User: The target is antibiotic biosynthesis monooxygenase from Pseudomonadota.

Target sequence: MTLHAFATITPKPAHFDDARAAICNIVQRTRDETGCLAFNLLENRDQGTLHLSENWADRPALDAHYAKDYTKEVFAQYEDWLAEPVAITFMQAVEVA

Starting nanobody, numbered sequentially: EVQLVESGGGLVQPGGSLRLSCAASGFLSDFNAVAWYRQAPGKGRELVAGIFLKPIHIYADSVKGRFTISRDNAKNTLYLQMNSLRPEDTAVYYCAADYGFLADVDNIDHWGQGTLVTVSS

Model: All structures and binding outcomes discussed here are computed predictions, and none comes from a measurement.

User: What happens when the binder takes p.Leu53Phe in CDR2 and p.Leu102Gln in CDR3?

Model: This mutant ranks lower than the starting design, which is kept. Binder Leu53 originally rests against target Tyr66 and Phe75, while binder Leu102 only grazes target Arg59. A rigid phenyl ring may fit those aromatic neighbours less well than leucine, but the mutant has no reliable placement to confirm this.

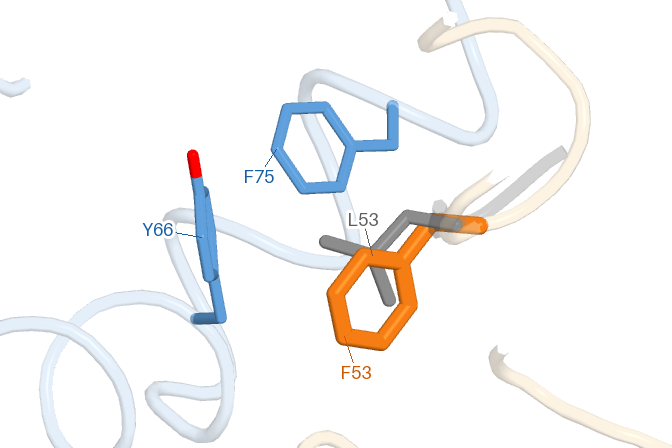
Binder p.Leu53Phe beside target Tyr66 and Phe75, with the old side chain gray, the new one orange and target residues blue. These views use one predicted model apiece and draw its polar contacts as dashes; the text goes by what most predictions agree on, which may be fewer bonds.

User: What about p.Ile58Leu in CDR2 with p.Phe101Tyr in CDR3?

Model: The pair is predicted to impair binding and is dropped. In the starting binder, Ile58 lies against target Ile88 and Phe90. Binder Phe101 meets target Asp63 and Tyr66, and its backbone hydrogen-bonds to target Arg59. Shifting a branch or adding a hydroxyl could disturb either fit, though the new contacts are uncertain.

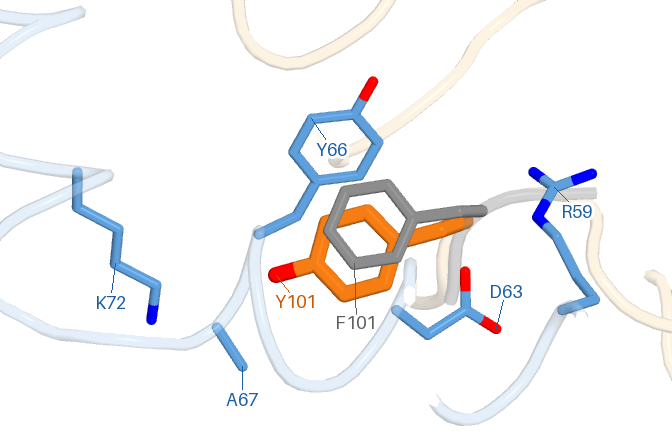
Binder p.Phe101Tyr with target Arg59, Asp63, Tyr66 and Ala67.

User: And p.Pro55Trp with p.His57Glu, both in CDR2?

Model: Together they are predicted to be damaging, so the start stays. Binder Pro55 touches target Phe75, binder His57 touches target Pro85, and both make backbone hydrogen bonds to the target strand containing Val86. The mutant cannot be placed with confidence; perhaps tryptophan's bulk or glutamate's charge upsets that pairing.

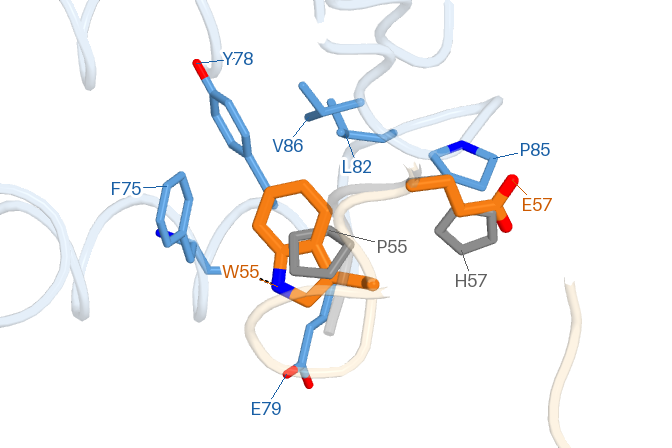
Binder p.Pro55Trp and p.His57Glu with target Phe75, Glu79, Pro85 and Val86.

User: How does p.Ile56Val in CDR2 fare with p.Phe101Ile?

Model: It is inferior to the start by the score and is set aside. Binder Ile56 normally nestles among target Phe75, Val86 and Ile88. Valine shortens that side chain, and isoleucine at 101 removes the ring facing target Tyr66. Reduced hydrophobic packing is plausible, although no dependable bound structure emerges.

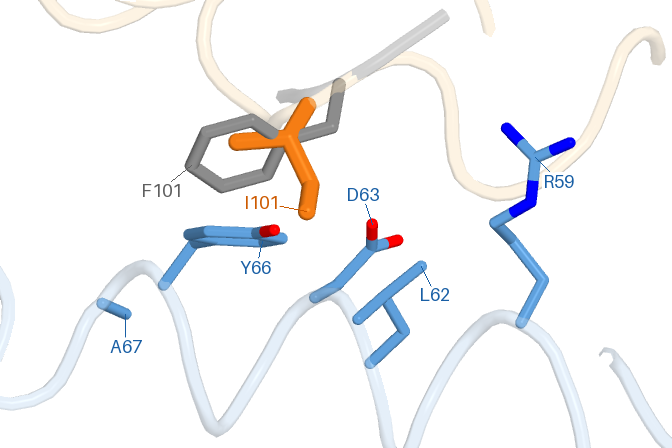
Binder p.Phe101Ile with target Arg59, Asp63 and Tyr66.

User: What do p.His57Thr and p.Ile58Leu do?

Model: The modelled interface deteriorates, and neither is retained. Binder His57 pairs its backbone with target Val86 and Ile88, next to where binder Ile58 covers target Phe90. Leucine favors an extended strand less than isoleucine does, which might matter here, but the mutant's position is unresolved.

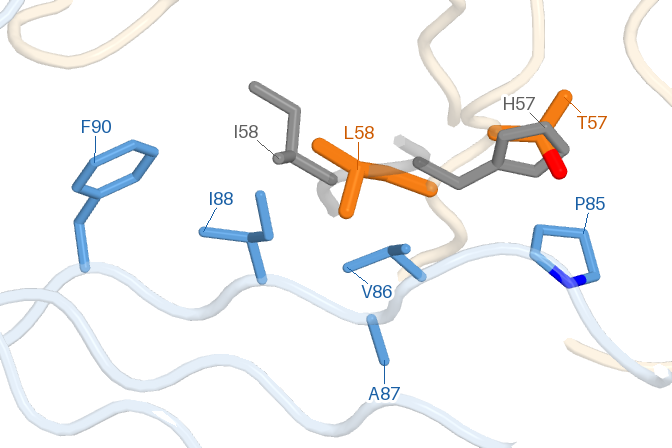
Binder p.His57Thr and p.Ile58Leu with target Pro85, Val86, Ile88 and Phe90.

User: How about p.His57Ile with p.Leu102Trp?

Model: This mutant ranks below the start, which remains the best design so far. The binder loses its polar ring beside target Pro85 and gains a large indole where leucine merely brushed target Arg59. With no trustworthy arrangement for the mutant, the contacts cannot explain the decline.

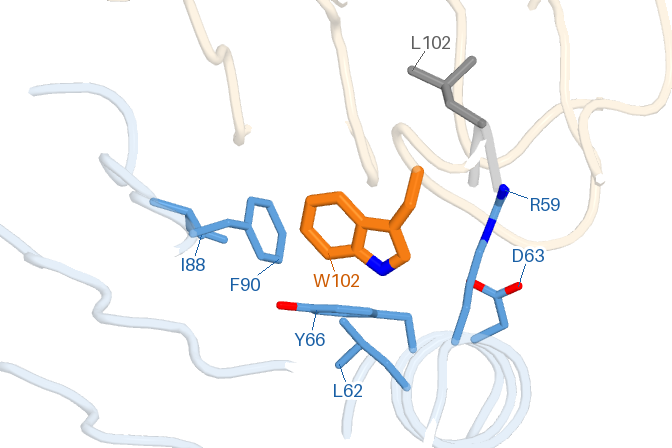
Binder p.Leu102Trp with target Arg59, Leu62, Tyr66 and Phe90.

User: What follows from p.Asn32Tyr in CDR1 and p.Phe101Val?

Model: They are predicted to impair binding and are discarded. Binder Asn32 hardly reaches target Lys72, whereas binder Phe101 sits against target Asp63 and Tyr66. Valine may be too short to replace that ring, but the new geometry is uncertain and tyrosine could also contribute.

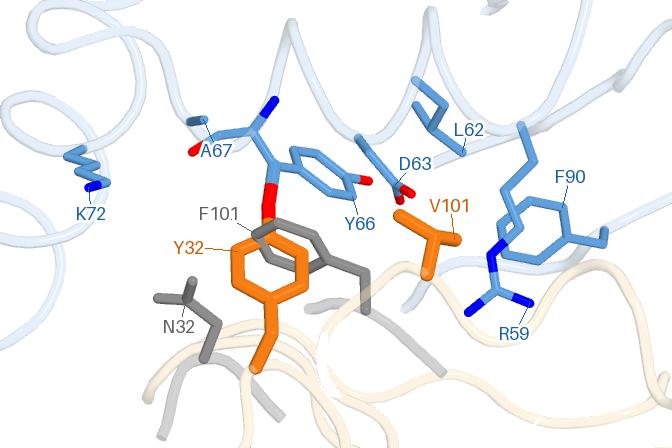
Binder p.Phe101Val and p.Asn32Tyr with target Asp63, Tyr66 and Lys72.

User: And p.Phe52Ile in CDR2 with p.Ala103Ser in CDR3?

Model: The combination is predicted to be highly advantageous and becomes the best design so far. Binder Ala103 only skimmed target Arg59 and Asp63; serine, with its added hydroxyl, settles against the arginine and hydrogen-bonds to the aspartate. Binder Phe52 leaned on target Tyr66, while isoleucine has no persistent target contact.

Elsewhere, binder Lys54 and Ile58 lose their packing against target Glu79 and Phe90, respectively, and binder His57 loses its backbone bond to target Ile88. The gain could reflect the new polar contact or relief of crowding at binder position 52; this mutant cannot separate them.

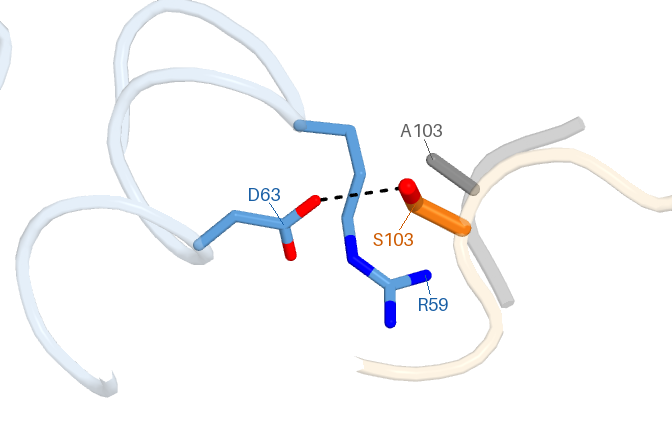
Binder p.Ala103Ser with target Arg59 and Asp63.

User: On that background, what about p.His57Ile and p.Phe101Asn?

Model: The mutant ranks far lower and is dropped. Binder His57 was against target Pro85, and binder Phe101 spanned target Asp63, Tyr66 and Ala67. Small, polar asparagine probably covers that helical surface poorly, though there is no credible complex to inspect.

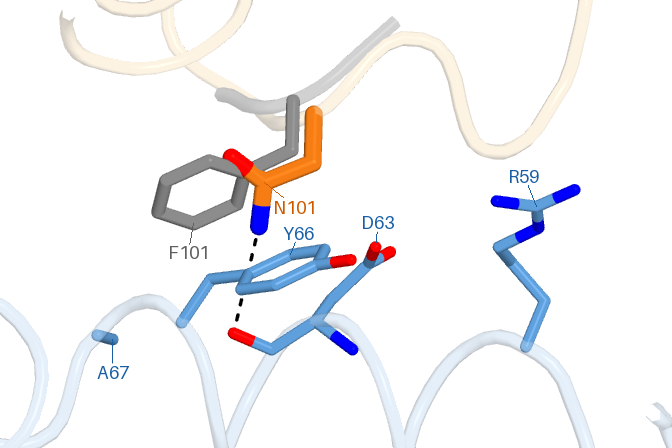
Binder p.Phe101Asn with target Arg59, Asp63, Tyr66 and Ala67.

User: What does p.Leu53Phe do alongside p.Ile58Leu?

Model: The pair is predicted to be severely damaging and is not kept. Binder Phe53 meets target Tyr66, Lys72 and Phe75, just as leucine did. Binder Leu58 engages target Ile88 and Phe90, where isoleucine had only light contact with the former. Binder His57 and Tyr59 also gain backbone bonds to target Ile88.

However, binder Lys54 trades its salt bridge with target Glu79 for packing, and binder Ile56 loses its hold on target Val86. Those losses may outweigh the gains, but the contacts do not clearly explain so large a fall.

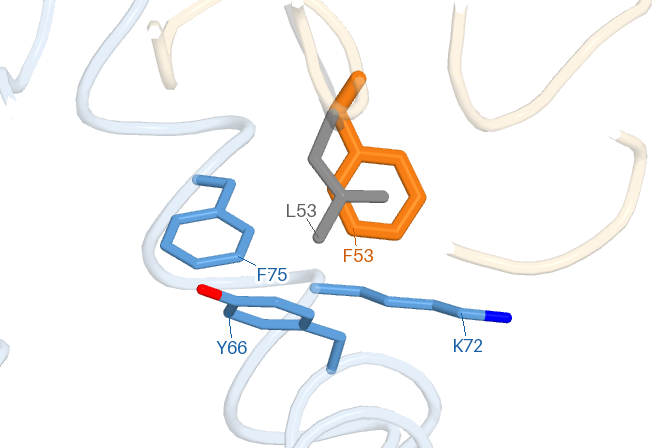
Binder p.Leu53Phe with target Tyr66, Lys72 and Phe75.

User: How do p.Ile56Trp and p.His57Met fare?

Model: The modelled interface deteriorates sharply, so both are left behind. Binder Ile56 was tucked among target Tyr66, Phe75, Val86 and Ile88, with binder His57 bonded to the target Val86 backbone. Tryptophan may overfill a site suited to isoleucine, although the mutant has no reliable placement.

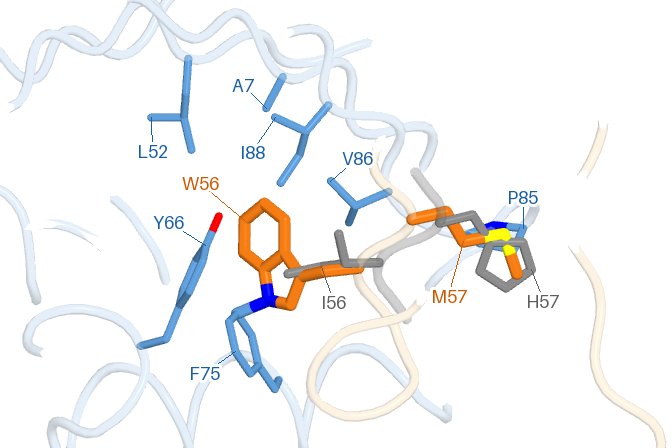
Binder p.Ile56Trp and p.His57Met with target Tyr66, Phe75, Pro85, Val86 and Ile88.

User: What about p.Leu102Val with p.Ser103Gly?

Model: By the score, this mutant is far inferior, and the best design so far stands. Binder Val102 gains a backbone hydrogen bond to target Arg59, which leucine only grazed, but binder Phe101 loses its own. Glycine gives up serine's packing against that arginine and its bond to target Asp63.

In CDR2, His57 regains its backbone bond to target Ile88 and Ile58 returns to target Phe90, while Leu53 loses its packing against target Lys72. With contacts shifting in both loops, neither substitution can be singled out.

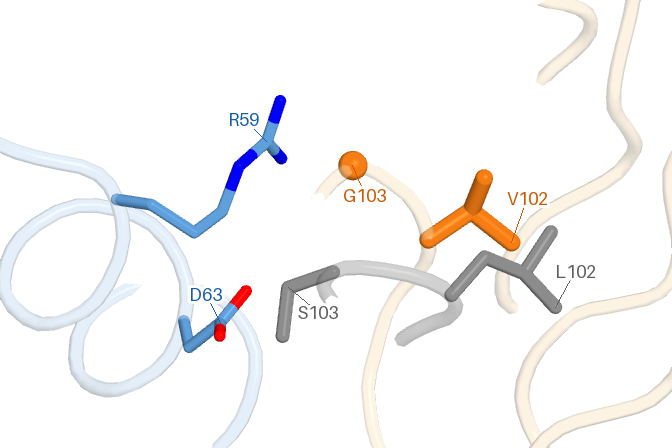
Binder p.Ser103Gly and p.Leu102Val with target Arg59 and Asp63.

User: And p.Pro55Val with p.His57Thr?

Model: These are predicted to improve binding, and both are carried forward. Binder Val55 keeps proline's contacts with target Phe75 and Val86 and also reaches target Tyr78 and Glu79. Binder Thr57 preserves histidine's contacts, restores the backbone bond to target Ile88 and adds a side-chain hydrogen bond to the target Val86 backbone.

Meanwhile, binder Lys54 exchanges its salt bridge with target Glu79 for packing, and binder Ile56 slips off target Tyr66. Both new residues are beta-branched, which may favor strand pairing. Threonine also appeared in a lower-ranking mutant, so the credit belongs to the pair.

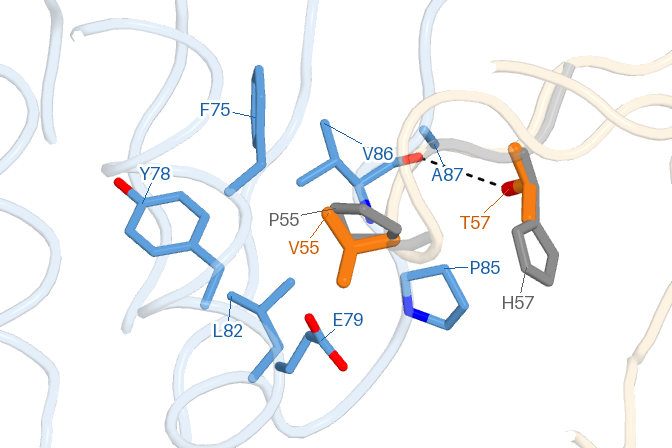
Binder p.Pro55Val and p.His57Thr with target Phe75, Tyr78, Glu79, Pro85 and Val86.

User: What happens with p.Asn32Trp and p.Leu102Arg?

Model: This mutant ranks far below the best design so far and is discarded. Binder Asn32 and Leu102 made only glancing contact with target Lys72 and Arg59, respectively. Tryptophan could crowd the edge, and arginine could be repelled by target Arg59, but the new contacts are unresolved.

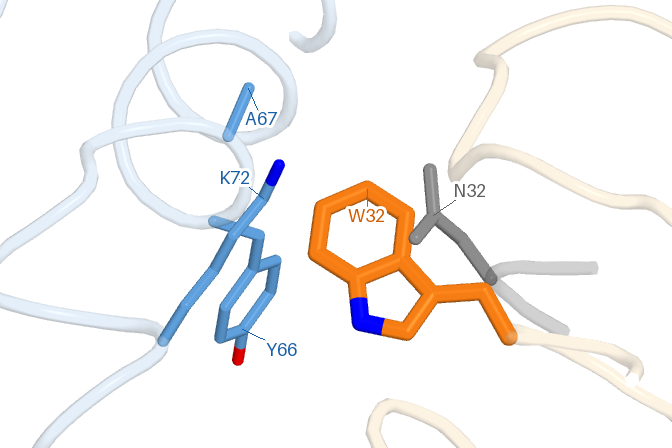
Binder p.Asn32Trp with target Tyr66, Ala67 and Lys72.

User: How about p.Leu53Gln with p.Ile58Trp?

Model: They are predicted to impair binding greatly, and neither stays. Binder Leu53 lay against target Tyr66, Lys72 and Phe75, a largely aromatic surface that may suit polar glutamine poorly. Tryptophan adds bulk where binder Ile58 brushed target Ile88 and Phe90. No dependable structure shows which matters more.

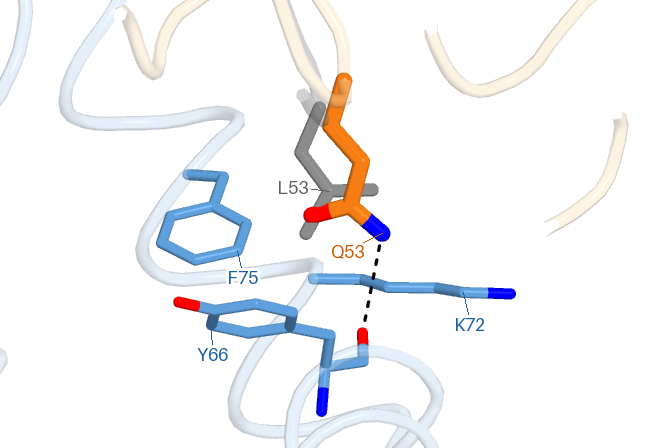
Binder p.Leu53Gln with target Tyr66, Lys72 and Phe75.

User: And p.Leu53Phe paired with p.Leu102Gly?

Model: The modelled interface deteriorates badly, so the pair is dropped. Phenylalanine enlarges the side chain facing target Tyr66, Lys72 and Phe75, while glycine removes the one near target Arg59 and may loosen CDR3. The mutant's placement is uncertain. Phenylalanine at binder position 53 again accompanies a decline, though never on its own.

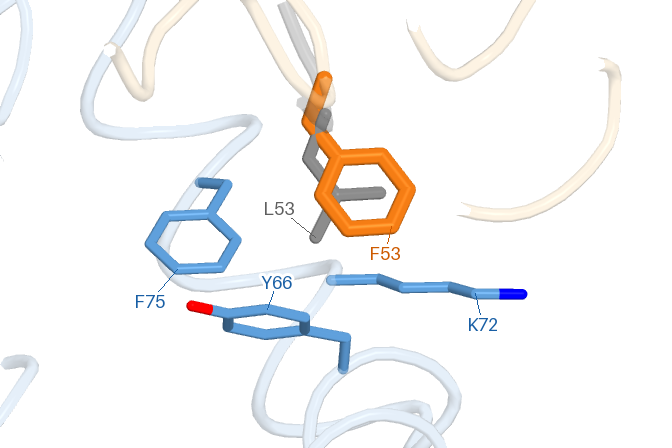
Binder p.Leu53Phe with target Tyr66, Lys72 and Phe75.

User: What do p.Ile58Asp and p.Ser103Gly do?

Model: This mutant ranks higher and becomes the best design so far. Binder Asp58 rests against target Ile88 and Phe90, which isoleucine had been only skimming. Binder Gly103 loses serine's hydrogen bond and retains just faint contact with target Arg59 and Asp63, so that bond appears dispensable here. A charged residue is an unexpected partner for hydrophobic side chains, and the contacts do not fully explain the gain.

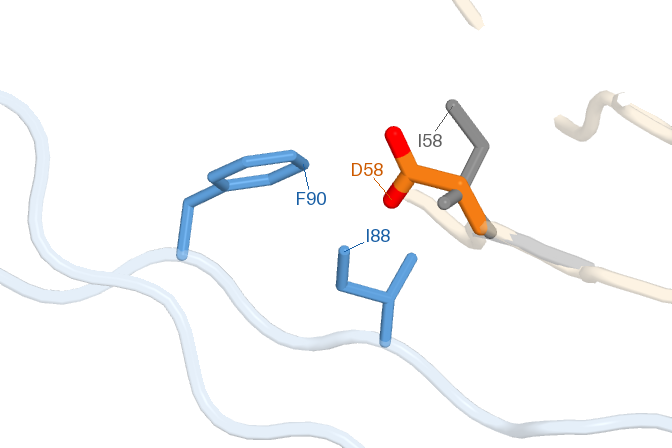
Binder p.Ile58Asp with target Ile88 and Phe90.

User: Which design is best overall?

Model: The one carrying p.Phe52Ile, p.Pro55Val, p.His57Thr, p.Ile58Asp and p.Ala103Gly relative to the start. It ranks far higher than the starting nanobody, and its interface is predicted with confidence.

Its sequence: EVQLVESGGGLVQPGGSLRLSCAASGFLSDFNAVAWYRQAPGKGRELVAGIILKVITDYADSVKGRFTISRDNAKNTLYLQMNSLRPEDTAVYYCAADYGFLGDVDNIDHWGQGTLVTVSS

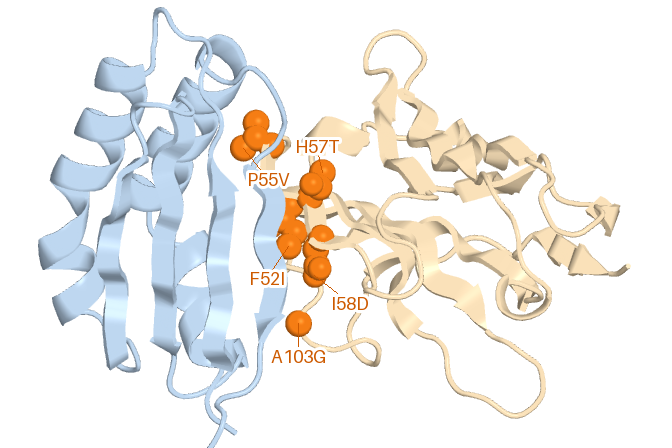
The whole final complex, with the target pale blue, the binder pale orange and side chains that differ from the start as orange spheres.

User: What does this target want from a binder?

Model: The predictions favor a CDR2 that pairs its backbone with target Val86 and Ile88 while laying medium-sized aliphatic side chains against target Tyr66 and Phe75. Binder Val55 and Thr57 supply the pairing, with threonine's hydroxyl adding a bond, and binder Leu53, Val55 and Ile56 supply the hydrophobic surface. Alongside them, binder Lys54 meets target Glu79, the compact binder Asp58 meets target Ile88 and Phe90, and framework Lys64 hydrogen-bonds to target Thr89.

In CDR3, they favor phenylalanine at 101, covering target Asp63, Tyr66 and Ala67 with its backbone bonded to target Arg59, and a small residue at 103.

They disfavor mutants that replace binder Leu53, Ile56, Phe101 or even the lightly touching Leu102, and those with aromatics at 32, leucine at 58 or tryptophan in CDR2. Because the substitutions all come in pairs, these are patterns across mutants, and each individual preference remains an inference.